# Mutating a minibinder against a MarR family regulator

The surface covered by the binder ran from the end of one target helix and its adjoining loop, across a pair of strands, and onto a second helix. It belonged to a MarR family transcriptional regulator from Sphingomonadaceae, and the binder was a 66-residue minibinder with two helices and an N-terminal loop.

Target sequence: MQPTRYLITPLMEGFEWFDDGLQSSLKAAGWAPVTRSESMVIMHVLTGTNRPADIARALRLSRQAVHSTIDGLVEAGFFARVDDPEDGRIKILVLAERGMAMHNDANAIVDGLVAELEARIGKRRVRALREAFEMDWGSPPVVPVKR

Starting binder: MNQFAPKDPEEGLKFFKRQAKALQNYIERIEKEGGSEEEKRNYPYAKQFLEENLVMIKYLEERLKQ

All structures and changes in binding described here came from computational prediction, and none was measured in the lab. Each variant was built on the running best, initially the starting binder, and compared with it.

## 1. Lys21Arg

Lys21Arg on the binder left predicted binding about level with the running best. In the first helix, lysine had rested against target Pro85. Arginine kept that contact and added a salt bridge to target Glu86, which apparently counted for little, so lysine stayed.

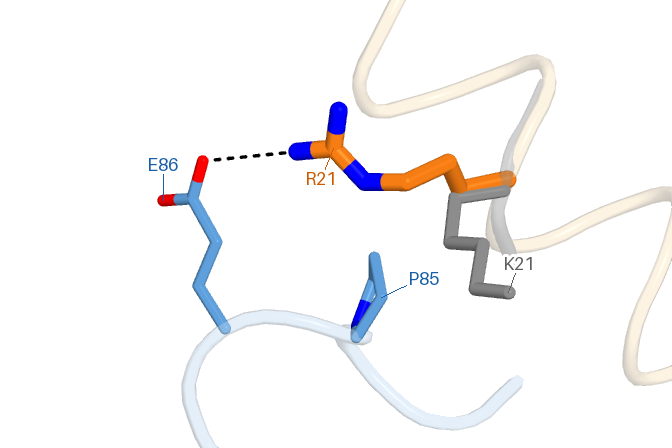
Lys21Arg near target Pro85 and Glu86, with the old side chain gray, the new one orange and target residues blue. Throughout, dashed lines are the polar contacts of just the one model drawn; the description keeps to bonds found in a majority of the models.

## 2. Ala22Glu

Carrying Ala22Glu, the binder formed a weaker predicted interaction than the running best. This first-helix alanine had fitted against target Pro85 and Ile92. With glutamate the binder took a different pose, and the side chain only grazed target Val82 and Val94. A long, charged group probably did not fit this close, nonpolar spot.

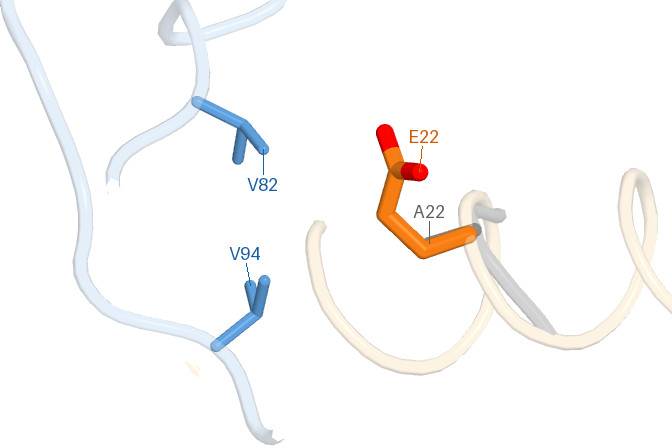
Ala22Glu near target Val82 and Val94, with the old binder laid onto the new pose.

## 3. Arg63Gln

Arg63Gln yielded a binder predicted to be roughly equivalent to the running best, and was not kept. Late in the second helix, arginine had lain against target Glu134 and hydrogen-bonded to its backbone. Glutamine made no lasting contact, suggesting that those interactions were dispensable.

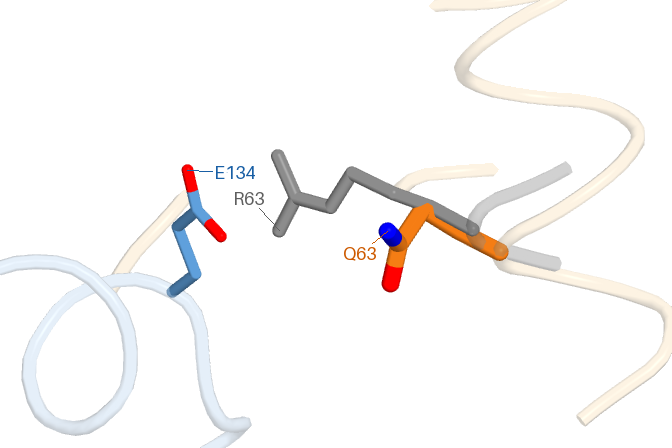
Arg63Gln beside target Glu134.

## 4. Met1His and Gln19Glu

Met1His with Gln19Glu lowered predicted binding. The terminal methionine had only brushed target Asp111, and histidine found no steady partner. In the first helix, glutamate loosened the contact that Gln19 had made with target Val94. Binder Gln3 and Phe4 also lost packing, so the cost could not be assigned to one site.

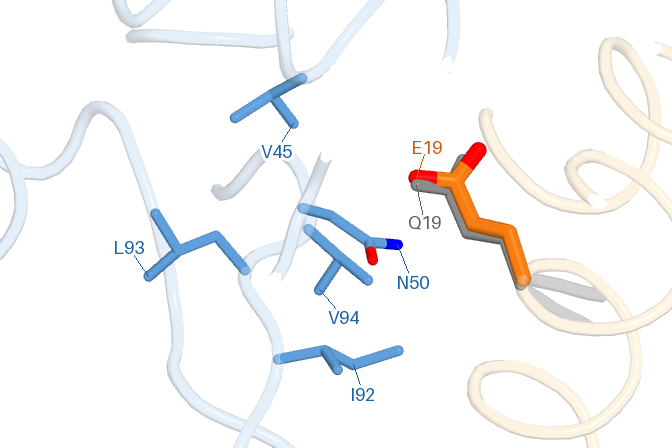
Gln19Glu among target Val45, Asn50, Ile92, Leu93 and Val94.

## 5. Gln3His and Gln48Glu

With Gln3His and Gln48Glu, the binder formed a stronger predicted interaction and became the running best. In the N-terminal loop, Gln3 had simply packed on target Val110. Histidine kept that contact, lay against target Asn107, bonded to it through the backbone, and hydrogen-bonded to target Asp111. Binder Met1 gained a backbone hydrogen bond to Asp111 too, and binder Phe4 reached target His103.

In the second helix, Glu48 touched target Met100 and hydrogen-bonded to target Asn104 just as glutamine had. Firmer anchoring of the loop seemed the likelier explanation, although neither mutation was tested alone.

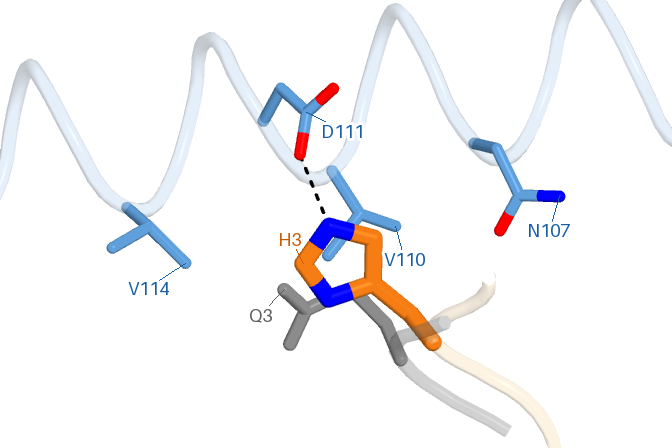
Gln3His beside target Asn107, Val110, Asp111 and Val114.

## 6. Ala5Asn and Phe49Met

Ala5Asn and Phe49Met together yielded a far looser binder in the prediction. The loop alanine had skimmed target Leu46 and Thr47, whereas asparagine held no contact. In the second helix, Phe49 had covered target Val94, Leu95 and Met100, and the slimmer methionine missed Met100. Binder Met1 and His3 also lost their backbone hydrogen bonds, so either region might have been responsible.

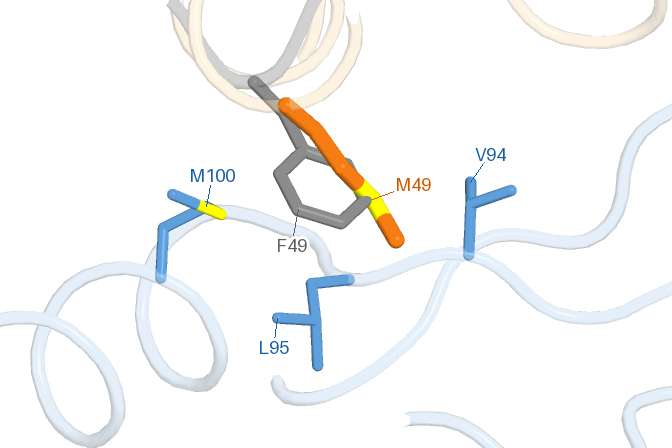
Phe49Met against target Val94, Leu95 and Met100.

## 7. His3Tyr and Phe49Leu

His3Tyr with Phe49Leu took predicted binding below the running best. Leucine reached the same three target residues as phenylalanine. Tyrosine, however, gave up all of histidine's contacts and only brushed target Leu22, while binder Met1 and Phe4 lost part of their hold. The larger ring may have unseated the loop, though a cost from leucine could not be excluded.

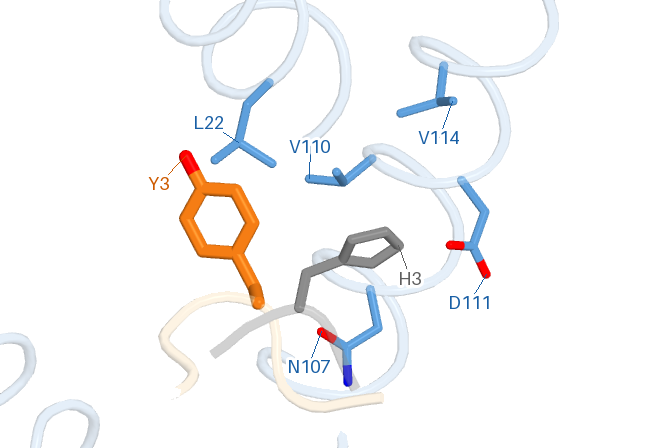
His3Tyr with target Leu22, Asn107, Val110, Asp111 and Val114.

## 8. His3Gln and Gln19Leu

Carrying His3Gln and Gln19Leu, the binder was predicted to interact more weakly than the running best. Glutamine at position 3 preserved both hydrogen bonds but no longer packed on target Asn107, and binder Phe4 slipped off that residue and target His103. Leucine at 19 could not make glutamine's hydrogen bond to target Asn50 and had only glancing contacts. Both losses plausibly contributed.

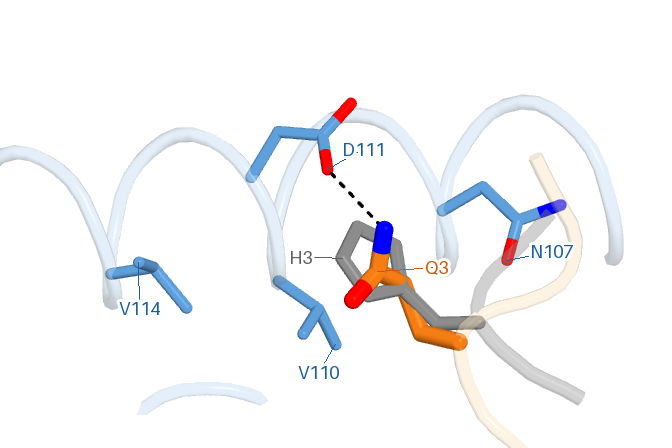
His3Gln beside target Asn107, Val110, Asp111 and Val114.

## 9. Tyr26Arg

Tyr26Arg yielded a much looser predicted binder. The first-helix tyrosine had packed against Val82 on a target strand, a natural partner for an aromatic ring. The arginine variant could not be placed on the target with confidence, so its contacts were unknown.

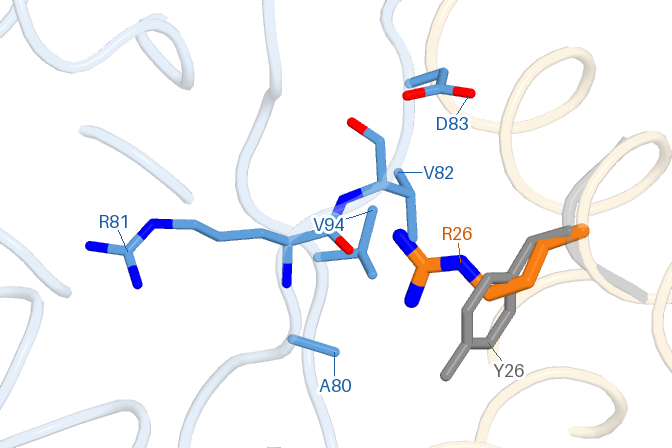
Tyr26Arg near target Arg81, Val82, Asp83 and Val94, with the variant laid onto the earlier design's pose.

## 10. Phe15Val

Phe15Val sharply reduced predicted binding. From the first helix, phenylalanine had spanned Gly48 and Asn50 in a target loop, while valine reached only Gly48. Binder Phe16 picked up target Thr47, but the backbone hydrogen bonds of binder Met1 and His3 disappeared. Valine apparently offered nothing in place of the lost Asn50 contact, and it also favors helices poorly.

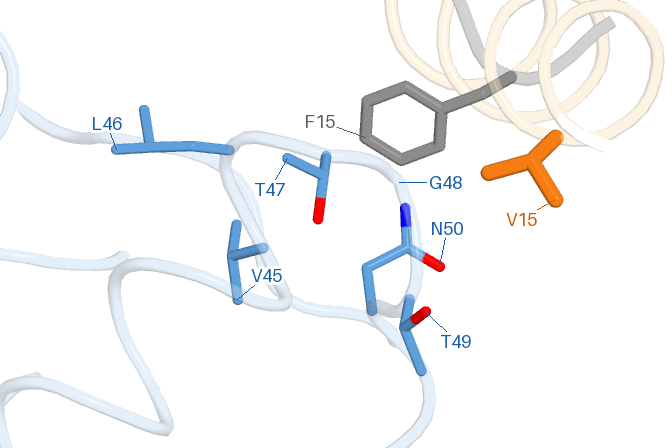
Phe15Val beside the target stretch from Val45 to Asn50.

## 11. Phe4Leu and Asn25Leu

With Phe4Leu and Asn25Leu, the modelled interaction was weaker than that of the running best. Phe4 had bridged two target helices, touching Met43 and Leu46 on one and His103, Ala106 and Asn107 on the other. Leucine reached only Met43, Leu46 and Thr47, and the loop's backbone hydrogen bonds were lost. In the first helix, Leu25 packed on target Pro85, which asparagine had barely reached, but this probably could not repay the loss of the bridging ring.

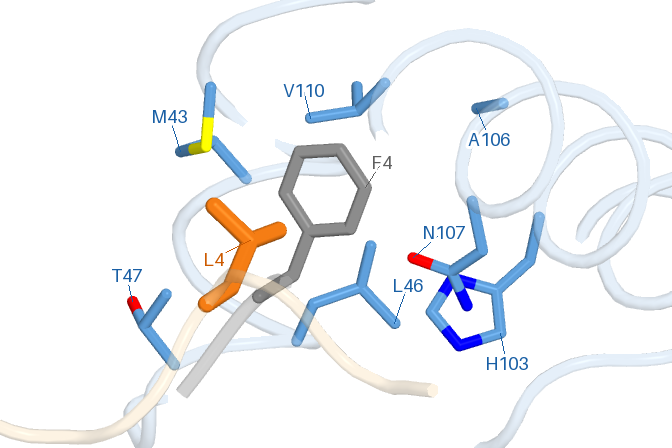
Phe4Leu between target Met43, Leu46 and Thr47 on one side and His103, Ala106 and Asn107 on the other.

## 12. Arg63Glu

Arg63Glu yielded a tighter predicted binder, which became the running best. Arginine had formed a salt bridge with target Glu134 in the preceding model, and glutamate instead put two negative charges close together. The contacts did not explain the gain, although it agreed with the earlier sign that arginine was unnecessary here.

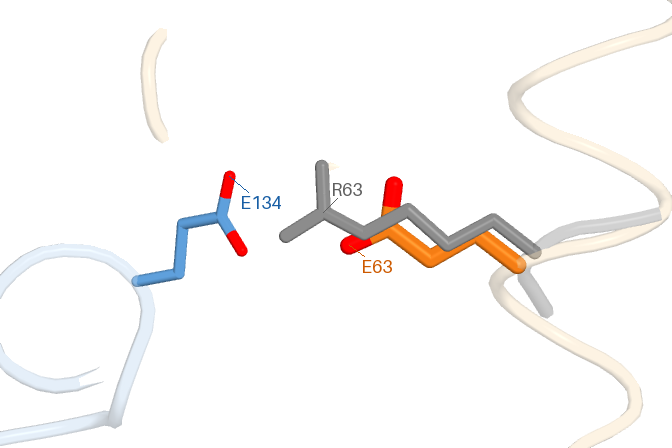
Arg63Glu beside target Glu134.

## 13. Met1Gln and Gln19Arg

Met1Gln with Gln19Arg brought predicted binding far below the running best. Arginine at 19 turned glutamine's marginal contacts into packing on target Val94 and a hydrogen bond to the backbone of target Val45. Glutamine at 1, however, lost the backbone bond to target Asp111, and binder His3 came away from target Asn107 and Val110. Release of the loop seemed the likelier cause.

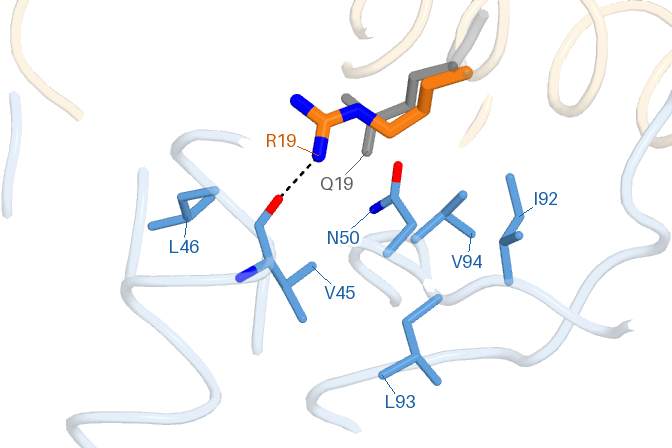
Gln19Arg among target Val45, Leu46, Asn50, Ile92, Leu93 and Val94.

## 14. Met1Gln and Tyr26Arg

Carrying Met1Gln and Tyr26Arg, the binder had a much weaker predicted interaction. Position 1 again lost its bond to target Asp111. Arg26 still touched target Val82 and hydrogen-bonded to the backbone of target Arg81, but sat near the like charge of target Lys91. Since Tyr26Arg had been very costly alone, this variant said little about Met1Gln.

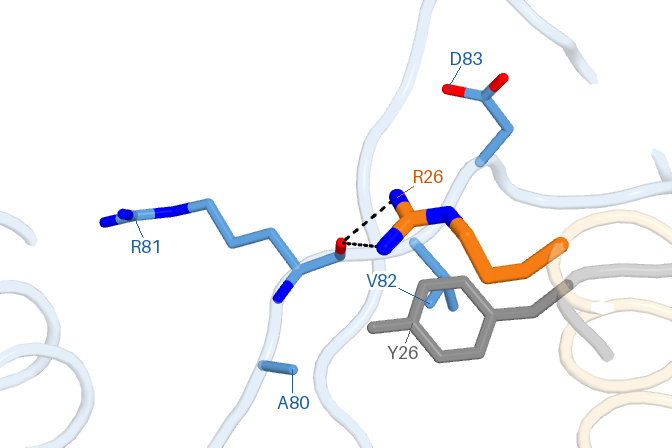
Tyr26Arg beside target Ala80, Arg81, Val82 and Asp83.

## 15. Met1Gln and Phe15Asp

Met1Gln and Phe15Asp yielded a far looser binder in the model. Like valine before it, aspartate at 15 kept target Gly48 but lost target Asn50. Gln1 had no stable contact, and binder Phe4 and Pro6 left target Leu46 and Thr47. New packing by binder Phe16 and Arg18 evidently did not compensate, and either mutation could have done the damage.

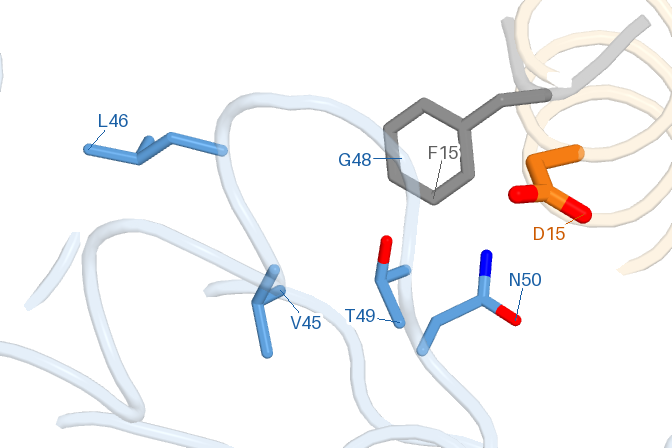
Phe15Asp near target Val45, Leu46, Gly48, Thr49 and Asn50.

## 16. His3Leu and Glu48Gln

His3Leu with Glu48Gln cut predicted binding steeply. Restoring glutamine at 48 preserved the contacts with target Met100 and Asn104. Leucine at 3, with no polar side-chain group to offer target Asp111, made no steady contact, and binder Met1 and Phe4 lost contacts along the same target helix. This pointed to position 3, without isolating it.

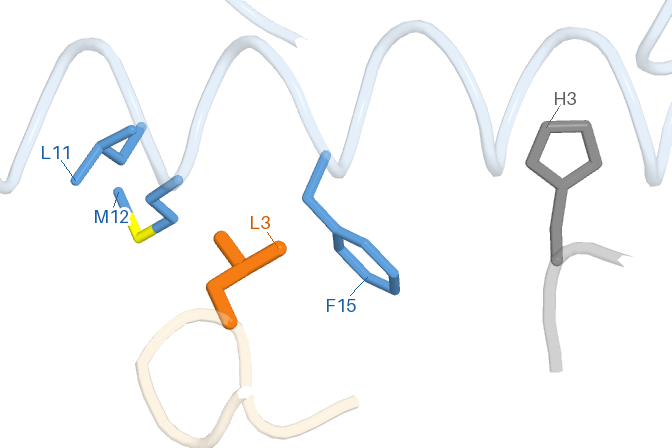
His3Leu with target Leu11, Met12 and Phe15, the old binder laid onto the new pose.

## 17. Phe15Asp and Gln19Arg

With Phe15Asp and Gln19Arg, the predicted interaction was stronger, and this variant became the running best. Asp15 stayed on target Gly48 and, despite the nearby negative charge of target Asp54, replaced phenylalanine's packing on target Asn50 with a backbone hydrogen bond. Arg19 reached further than glutamine, bonding to the backbone of target Val45 and packing on Asn50 and Val94. Binder Phe16 settled against target Thr47 and Gly48.

Both mutations had fared very poorly alongside Met1Gln. That glutamine may have been responsible, or these two residues, one helical turn apart and opposite in charge, may have needed each other.

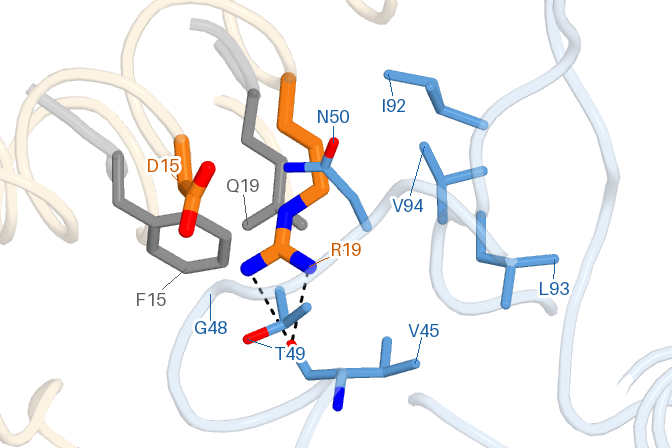
Phe15Asp and Gln19Arg near target Val45, Gly48, Asn50 and Val94.

## 18. Glu48Tyr and Glu52Leu

Glu48Tyr and Glu52Leu yielded a much looser predicted binder, with no reliable pose to inspect. These second-helix glutamates had hydrogen-bonded to target Asn104 and His103, respectively. Bulkier or greasier replacements probably suited that polar edge badly, but their separate effects were unknown.

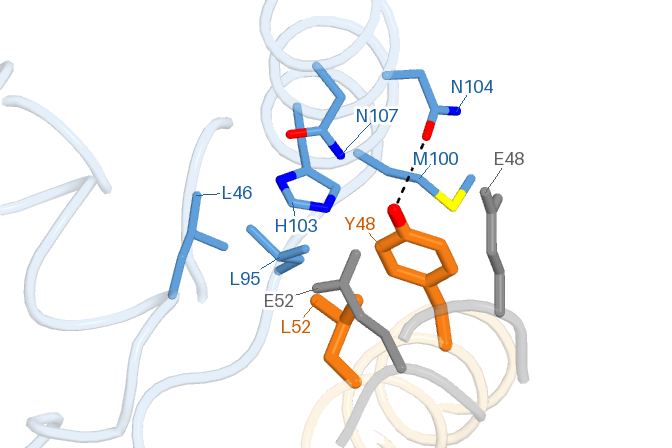
Glu48Tyr and Glu52Leu near target Leu95, Met100, His103, Asn104 and Asn107.

## The best design and what the target wanted

The best design was variant 17, carrying Gln3His, Phe15Asp, Gln19Arg, Gln48Glu and Arg63Glu. It had a confidently modelled interface and was predicted to bind far better than the starting binder.

Final binder: MNHFAPKDPEEGLKDFKRRAKALQNYIERIEKEGGSEEEKRNYPYAKEFLEENLVMIKYLEEELKQ

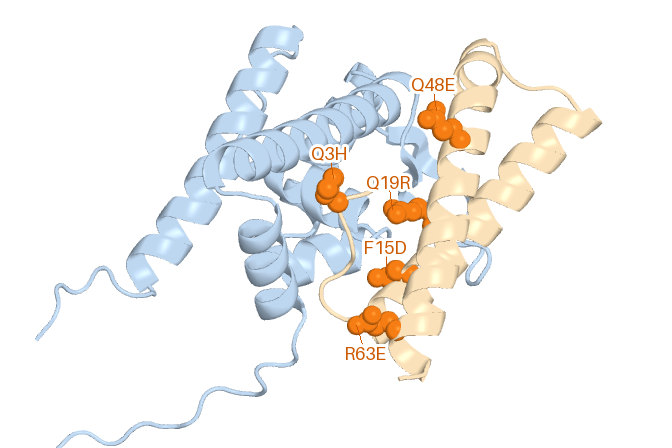
The final complex, with the target pale blue, the binder pale orange and side chains that differ from the start as orange spheres.

The predictions favored an N-terminal loop held against the target helix bearing Asn107 and Asp111. On the binder, that meant Met1, a histidine at 3 that could both pack and hydrogen-bond, and an aromatic ring at 4 spanning two target helices. Every variant that replaced one of these fared worse, though always with a second mutation present.

Along the binder's first helix, they favored a small residue at 22 against target Pro85 and Ile92, and tyrosine at 26 on target Val82. Asp15 with Arg19 suited the target loop around Asn50, a combination best kept together. In the second helix, they favored keeping hydrophobic Phe49 over target Val94, Leu95 and Met100, flanked by hydrogen-bonding side chains at 48 and 52. Glutamate was preferred at 63, for reasons the contacts did not reveal.

The changes to avoid, by these predictions, were glutamate at binder position 22, arginine at 26, valine at 15, and the tyrosine and leucine pair at 48 and 52. An added salt bridge or patch of packing was no guarantee of improvement, especially when the N-terminal loop lost its hold.